# Side-chain substitutions in a nanobody against an Alicyclobacillus cupredoxin domain

The site considered here combines aromatic and aliphatic side chains on β-strands with an aspartate, adjacent arginines and asparagine-rich loops. A binder has to cover the hydrophobic surface while leaving the polar groups either hydrogen-bonded or open to water. The target is a cupredoxin domain-containing protein from Alicyclobacillus, possibly just one domain of it, and the binder is a 112-residue nanobody (VHH). All structures and outcomes described here are computational predictions, and none rests on a binding measurement.

Target sequence: MHRKPPFLKIAQVFIPPLISLMLWGCMSMVSLRMDSGHVASLQIPPVWAQTNVRIVLRDGGIQPVQIETAAGEAVHLTVVNEGLQVHNLVIPDFYVFLPNLSAGEQTTASFTPSRAGRFPYYSDKAVNGRRQPEPGMQGTLIVR

Starting nanobody: EVQLVESGGGLVQAGGSLRLSCVASGIGARLDVMAWYRQPPGNERDWVATIYGEHTNYADSVKGRFTVSRDNAKNTLYLQMNSLEPEDTATYYCWDYLYDIWGQGTLVTVSS

Backbone model:
């Protein structure tokens, strides 16, 4: 039995284009000198601010091992498999179950945590009819 | 070997409704965590809805319009799609988490 890998697996992502453009465009503005006009780079909490996290999967490893966010704040994941084996990402408490990623594949996902607490996220495999976390490929989502 | 077969796609006018079915077959088939995905023409596959036990979760674009459910006696996952829009036009796929398998897809076309 073979999985059907030819479909490009796309996470359910609703990223407003303006936020993406602002993220890419800001790198050149960071080098701007703040000479006389103290156009202070005020930390303005954007109304549409969101937690953006890149999760890197490796054979026997996951980075980061900890993600911090807040209840009600959207979390946007980019999940990349830099290992040679097939891996996925699961956050069961928030119903995130991503399909398998082959070596070099990436996908995105989003969710909004509904409650505060500490919640596991991990890559897993089917073993004897059950999904089991892969050793060394677990992390903790901390929601305030 | 577990297989998934979707059905119920077709042509529907905007504002209409469709119910998609995904039948799981094979010895030892168990439906636990399943999801619907869709692939609009010329685009990548997008998540639509997930069901896990009695819990459901939906993409923002379909909340309030789509309902995922299942009938364990029939090994069948459903997607009730109401208030369809042309942007819902896609091939809809059923996915099973435990076996990491996909159905072949069923085409939904929403005309204006």
């Amino acid at each position: 039995m073979h999985r059907k890998p030819p479909f490009l697996k796309i996470a359910q992502v609703f990223i407003p284009p303006l936020i993406s453009l602002m993220l890419w465009g800001c790198m050149s503005m960071v080098s701007l000198r703040m000479d006389s006009g103290h156009v202070a780079s005020l930390q303005i909490p954007p109304v549409w601010a969101q937690t953006n996290v890149r999760i890197v999967l490796r054979d026997g490893g996951i980075q980061p091992v900890q993600i911090e966010t807040a209840a009600g704040e959207a979390v946007h994941l980019t999940v990349v498999n830099e290992g040679l084996q097939v891996h996925n990402l699961v956050i069961p408490d928030f119903y995130v179950f991503l399909p398998n990623l082959s070596a070099g594949e990436q996908t995105t996902a989003s969710f909004t945590p509904s409650r505060a607490g500490r919640f596991p996220y991990y890559s897993d495999k089917a073993v004897n009819g059950r999904r089991q976390p892969e050793p060394g490929m677990q992390g903790t989502l901390i929601v305030r | 070997e577990v297989q998934l077969v979707e059905s119920g796609g077709g042509l529907v006018q905007a504002g209409g409704s469709l119910r998609l079915s995904c039948v799981a077959s094979g010895i030892g088939a168990r439906l636990d965590v399943m999801a619907w995905y869709r692939q609009p023409p010329g685009n990548e596959r997008d998540w639509v809805a997930t069901i896990y036990g009695e819990h459901t979760n939906y993409a923002d674009s379909v909340k309030g319009r789509f309902t995922v459910s299942r009938d364990n006696a029939k090994n069948t996952l459903y997607l009730q799609m109401n208030s369809l829009e042309p942007e819902d036009t896609a091939t809809y796929y059923c996915w099973d988490y435990l076996y990491d398998i996909w159905g072949q897809g069923t085409l939904v076309t929403v005309s204006s």

Residues are numbered sequentially along each chain, without an antibody numbering scheme. Each variant makes one substitution in the running best, initially the starting nanobody, and is compared with it.

## Variant 1: L98Q

Binder L98, in CDR3, lies against target R130 and R131 and forms a backbone hydrogen bond to R131. Replacing it with glutamine leaves the calculated outcome essentially unchanged, so leucine stays.

Q98 gives up the arginine contacts and hydrogen-bonds to the backbone of target G129. The binder moves, and its framework residue R45 leaves target F7. The new polar contact may roughly offset these losses.

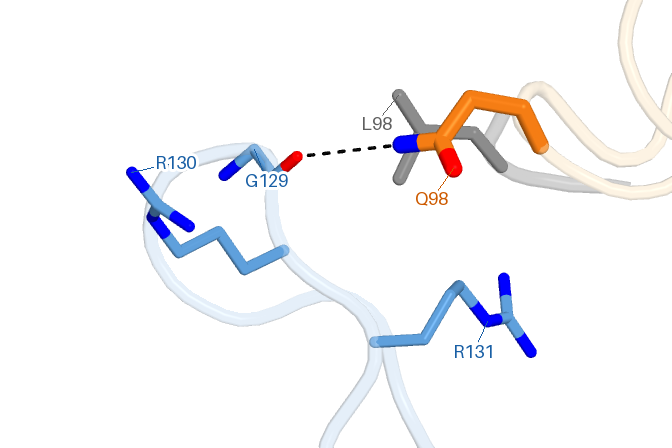
L98Q beside target G129, R130 and R131, with the old side chain in gray, the new one in orange and target residues in blue. Here and below, any dashes link polar atoms that lie close in one sampled model; the description keeps to bonds found in a majority of the models.

## Variant 2: V33S

In CDR1, binder V33 rests against the ring of target F97. Serine at this position is predicted to impair binding and is not kept.

S33 has no persistent partner on the target, and the repositioned binder again loses the contact between its R45 and target F7. A small hydroxyl side chain probably covers a phenyl ring less well than the branched hydrocarbon of valine.

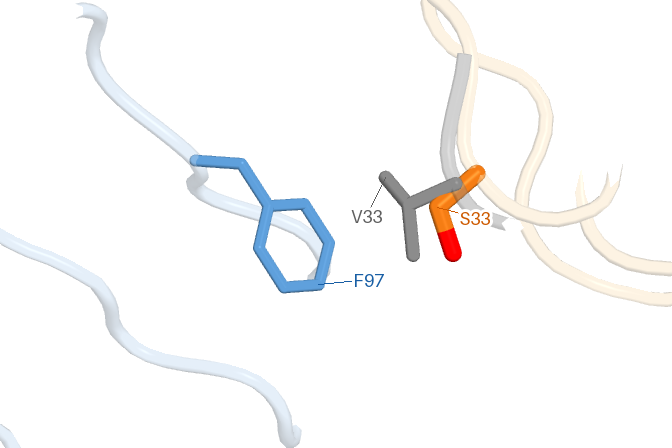
V33S shown with target F97.

## Variant 3: D100Y

The CDR3 residue D100 touches target N100 and hydrogen-bonds to it. With tyrosine in its place, the modelled interface deteriorates, and aspartate is retained.

Binder Y100 itself is well connected: it hydrogen-bonds to target N88 and N100, including the N100 backbone, and reaches target P99 and R131. However, as the binder shifts, its Y97 loses a backbone hydrogen bond to target R131, its Y52 leaves target F97, and its R45 leaves target F7. The bulky ring appears to gain local contacts at the expense of the wider fit.

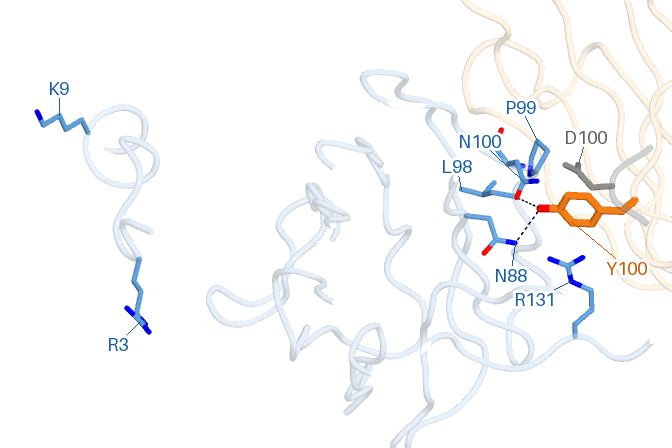
D100Y among target residues including N88, P99, N100 and R131.

## Variant 4: I101V

Binder I101 belongs to CDR3 but makes no lasting contact with the target. The calculation is indifferent to shortening it to valine, and the running best stands.

V101 is equally uninvolved, which plausibly explains the result. The binder shifts and its R45 separates from target F7 at no evident cost, suggesting that this framework contact matters little.

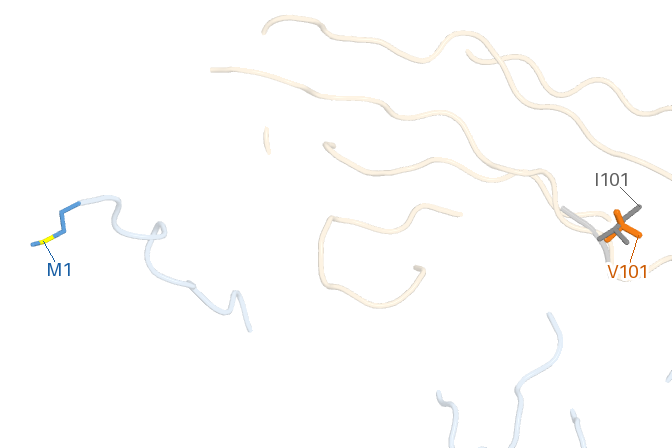
I101V shown with target M1.

## Variant 5: Y97V

Binder Y97, in CDR3, contacts target V90, F97, D124 and R131. It also hydrogen-bonds to D124 and makes a backbone hydrogen bond to R131. Valine here is strongly disfavored by the calculation and is discarded.

The model finds no reliable arrangement of the complex, so no new contacts can be described. Valine lacks the reach, the ring and the hydroxyl of tyrosine, and their combined loss probably removes an anchor.

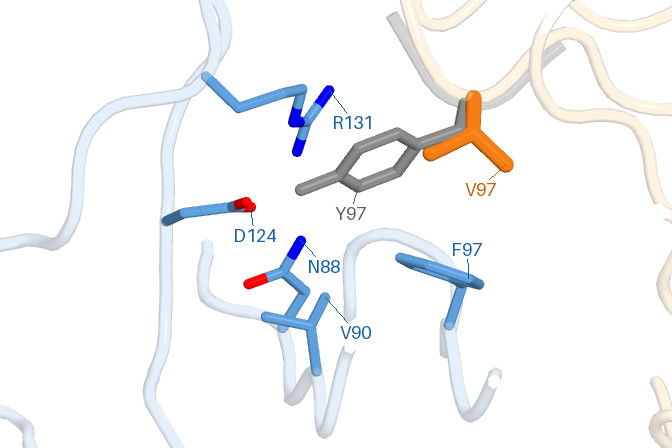
Y97V with target N88, V90, F97, D124 and R131.

## Variant 6: Y52H

In CDR2, binder Y52 sits against the aromatic side chains of target Y95 and F97. Histidine is predicted to improve binding, and this variant becomes the running best.

H52 touches the same target residues from a changed binder position. The contacts alone do not explain the gain, although the smaller ring may fit more easily beside the target's aromatics.

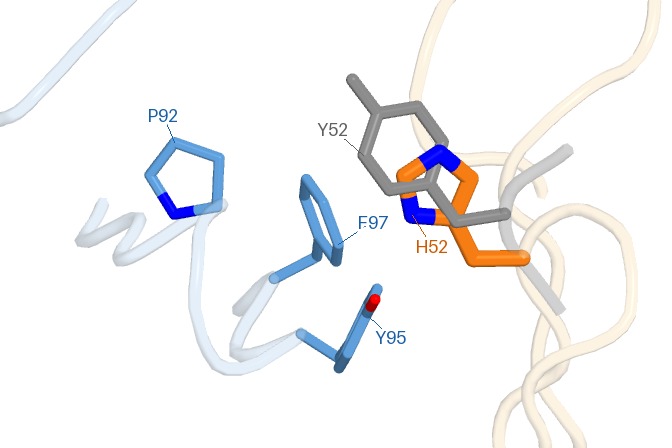
Y52H next to target P92, Y95 and F97.

## Variant 7: Y97W

Tryptophan replaces binder Y97, which spans target V90, F97, D124 and R131 and hydrogen-bonds to the last two. The modelled interface deteriorates sharply, and tyrosine stays.

W97 touches only target F97 and R131, and both hydrogen bonds disappear. The binder also moves, breaking the backbone hydrogen bond between its L98 and target R131. An aromatic ring alone seems insufficient, probably because the larger indole cannot offer the aspartate a donor where the tyrosine hydroxyl does.

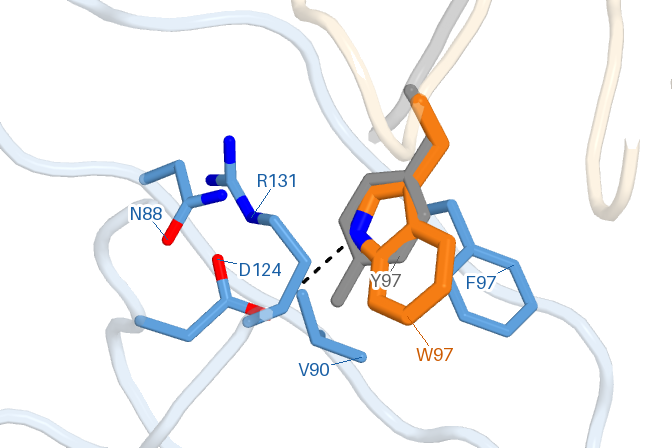
Y97W with target N88, V90, F97, D124 and R131.

## Variant 8: L98Q

Glutamine again replaces binder L98, the neighbor of target R130 and R131, now in a nanobody carrying H52. This time the substitution is disfavored by the calculation, and it is dropped.

In the shifted complex, Q98 hydrogen-bonds to the backbone of target G129 and preserves both the contact and the backbone hydrogen bond with R131, but loses R130. These changes do not clearly account for the penalty. The comparison with variant 1 shows that a substitution's predicted effect can depend on the rest of the binder.

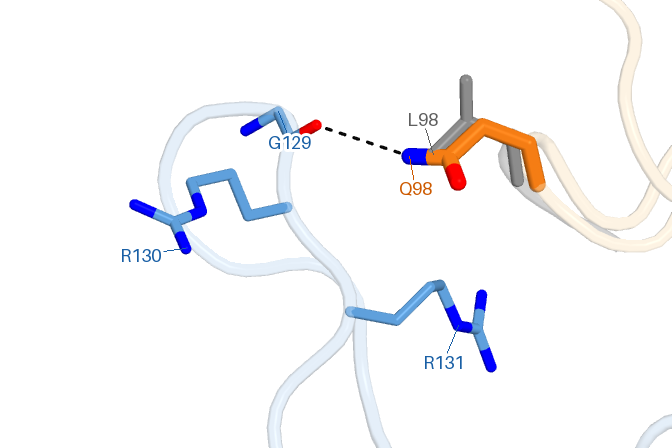
L98Q in the H52 background, beside target G129, R130 and R131.

## Variant 9: L98N

Asparagine, one methylene shorter than glutamine, now replaces binder L98 at its station against target R130 and R131. The modelled interface improves, and N98 joins H52 in the running best.

N98 only grazes target A126, G129, R130 and R131, and the backbone hydrogen bond to R131 is gone. As the binder resettles, its Y99 gains contact with target G129, while its D100 draws back from target N100 but keeps the hydrogen bond. The benefit may be indirect, with a compact polar residue letting the neighboring tyrosine approach the target loop.

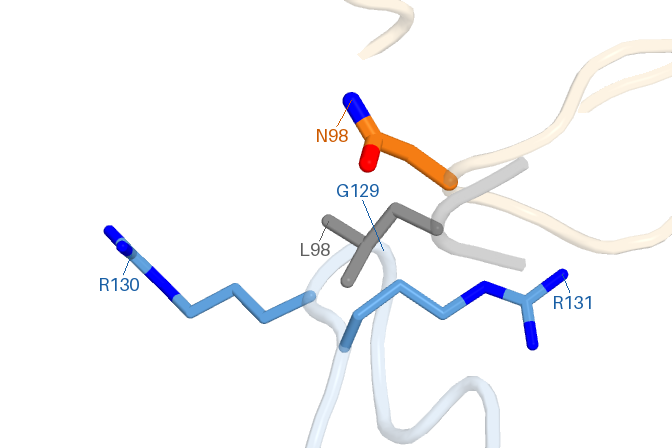
L98N beside target G129, R130 and R131.

## Variant 10: D100S

Binder D100, still hydrogen-bonded to target N100, is changed to serine. The calculation favors this substitution, which is carried forward along with H52 and N98.

The binder adjusts its position, and S100 hydrogen-bonds to target R131 instead. Because tyrosine also removes the negative charge yet is disfavored, neutrality alone is an unlikely explanation. A small polar side chain may find a partner here without crowding its neighbors.

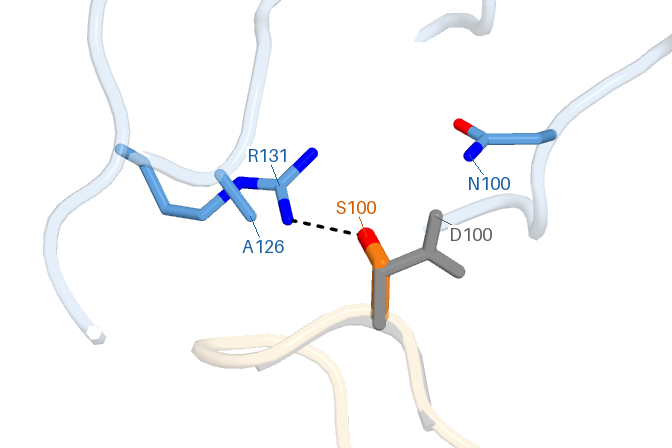
D100S with target N100, A126 and R131, the old binder superimposed on the new pose.

## Variant 11: Y99R

In the running best, the CDR3 residue Y99 leans on the target loop at N128 and G129. Arginine in its place is predicted to impair binding severely and is rejected.

R99 finds no stable contact. In the rearranged complex, binder N98 leaves target G129 and binder H52 leaves target F97. New hydrogen bonds, from binder H55 to target Y95 and from binder N57 to the backbone of target F94, do not compensate. Losing the ring probably loosens the hold on the loop, and a positive charge near target R130 and R131 may add to the cost.

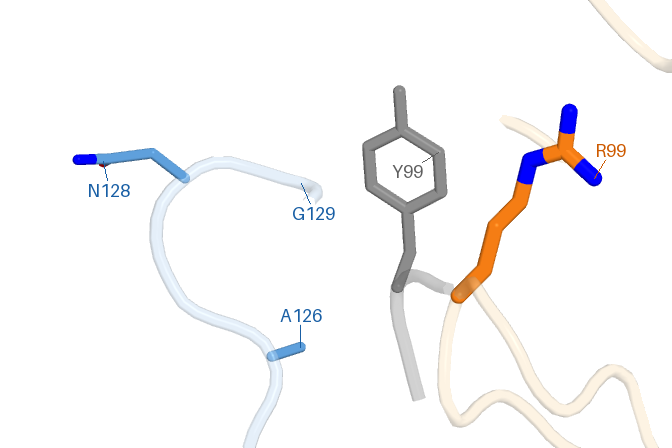
Y99R near target A126, N128 and G129.

## Variant 12: Y99S

Serine keeps a hydroxyl at binder position 99 but removes the ring that meets target N128 and G129. The modelled interface deteriorates, so the running best keeps Y99.

S99 makes no sustained contact. With the binder displaced, its N98 gains a backbone hydrogen bond to target R131 but leaves G129. Both replacements at position 99 thus give up the loop contacts, pointing to a role for the tyrosine ring. The milder penalty for serine is consistent with an extra cost for arginine's charge.

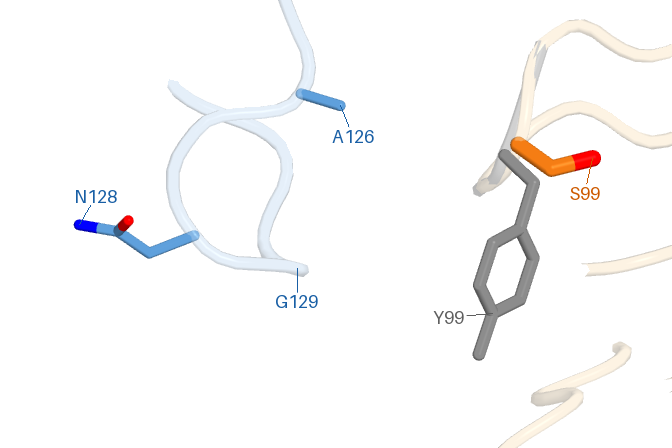
Y99S near target A126, N128 and G129.

## Variant 13: N98F

Binder N98, which in the running best rests against target G129, is exchanged for phenylalanine. This variant is disfavored by the calculation and is set aside.

F98 contacts target G129, R130 and R131 and restores the backbone hydrogen bond to R131. However, the binder shifts and its Y99 loses target G129, the contact gained with L98N. This supports the inference that position 98 serves best by leaving room for its neighbor.

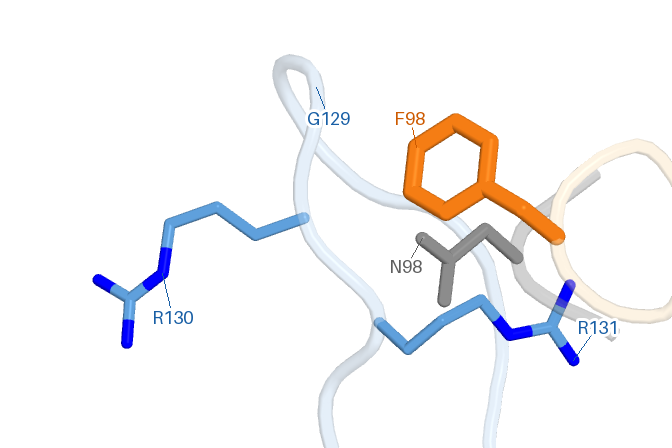
N98F beside target G129, R130 and R131.

## Variant 14: H55F

Binder H55, in CDR2, lies against target Y95. Phenylalanine here is predicted to impair binding, and histidine remains.

F55 still meets target Y95, but the binder moves and its H52 loses target F97. The larger, nonpolar ring may disturb the way CDR2 sits across the target's aromatic pair.

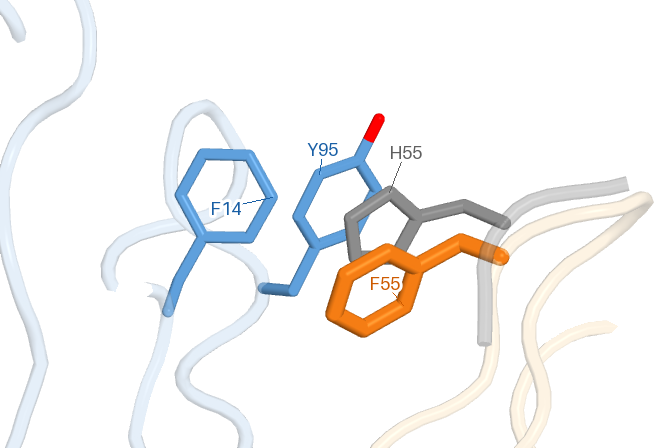
H55F with target F14 and Y95.

## Variant 15: Y97W

Tryptophan again replaces binder Y97, now alongside N98 and S100, where tyrosine still contacts target V90, F97, D124 and R131. The calculation strongly disfavors it, leaving the running best unchanged.

Here the binder stays in place, and W97 retains all those contacts as well as the backbone hydrogen bond to R131. Only the hydrogen bond to target D124 is missing. Neither valine nor tryptophan supplies this bond in any variant, so it is probably a major reason for the preference for tyrosine.

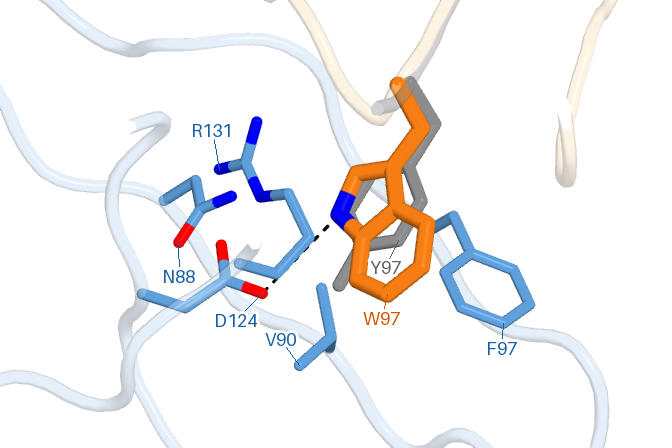
Y97W in the background containing N98 and S100, with target N88, V90, F97, D124 and R131.

## Variant 16: W95F

Binder W95, in CDR3, extends across target F97, L98 and P99. With the smaller phenylalanine, the modelled interface deteriorates markedly, and tryptophan is kept.

F95 reaches only target P99, and in the shifted complex binder H52 also loses target F97. The full breadth of the indole seems necessary to cover this hydrophobic stretch.

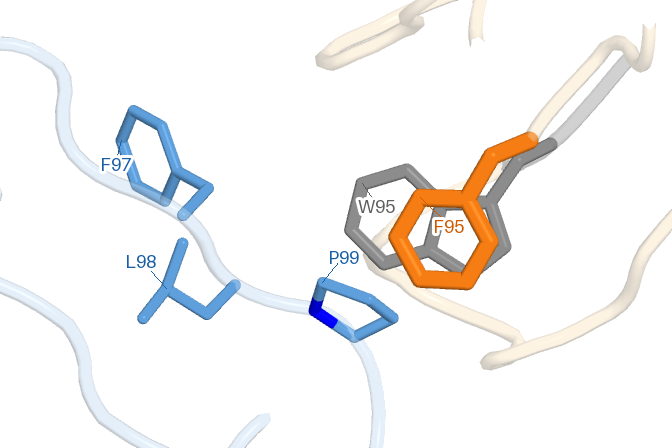
W95F against target F97, L98 and P99.

## The resulting design and what the target favors

The best design overall carries Y52H, L98N and D100S. The calculation favors it by a wide margin over the starting nanobody and models its interface with confidence.

Final nanobody: EVQLVESGGGLVQAGGSLRLSCVASGIGARLDVMAWYRQPPGNERDWVATIHGEHTNYADSVKGRFTVSRDNAKNTLYLQMNSLEPEDTATYYCWDYNYSIWGQGTLVTVSS

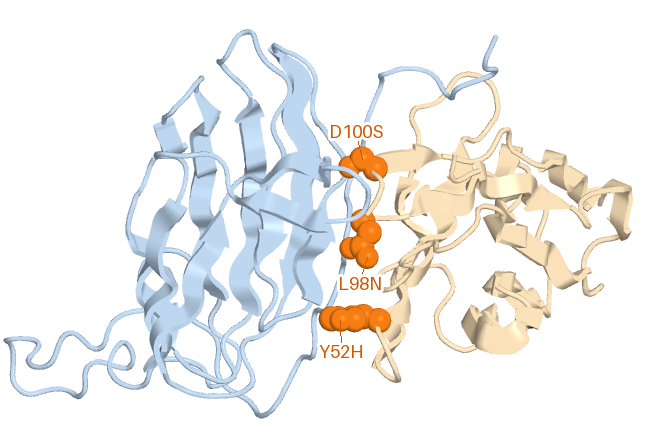
The whole final complex, with the target in pale blue, the binder in pale orange and the side chains that differ from the start as orange spheres.

The predictions favor an interface built on binder W95 and Y97: a broad indole over target F97, L98 and P99, and a tyrosine that lies against target V90, F97 and R131 while hydrogen-bonding to D124. Around the target's aromatic pair, Y95 and F97, they favor a hydrophobic valine at binder position 33 and histidines at 52 and 55. Binder Y37 and W102 also touch target P99, but their contribution is untested.

Toward target N128 through R131, the preferred arrangement is binder Y99 flanked by the small, neutral, polar N98 and S100. Binder R30 remains near the like-charged target R130, a possible liability that no variant tests directly.

The calculations argue against shrinking binder W95, giving up the hydrogen bond to target D124, putting serine at binder position 33 or phenylalanine at 55, and replacing the ring at 99, especially with a positive charge. They also disfavor bulky aromatics at binder positions 98 and 100, where additional local contacts come with losses elsewhere in the interface.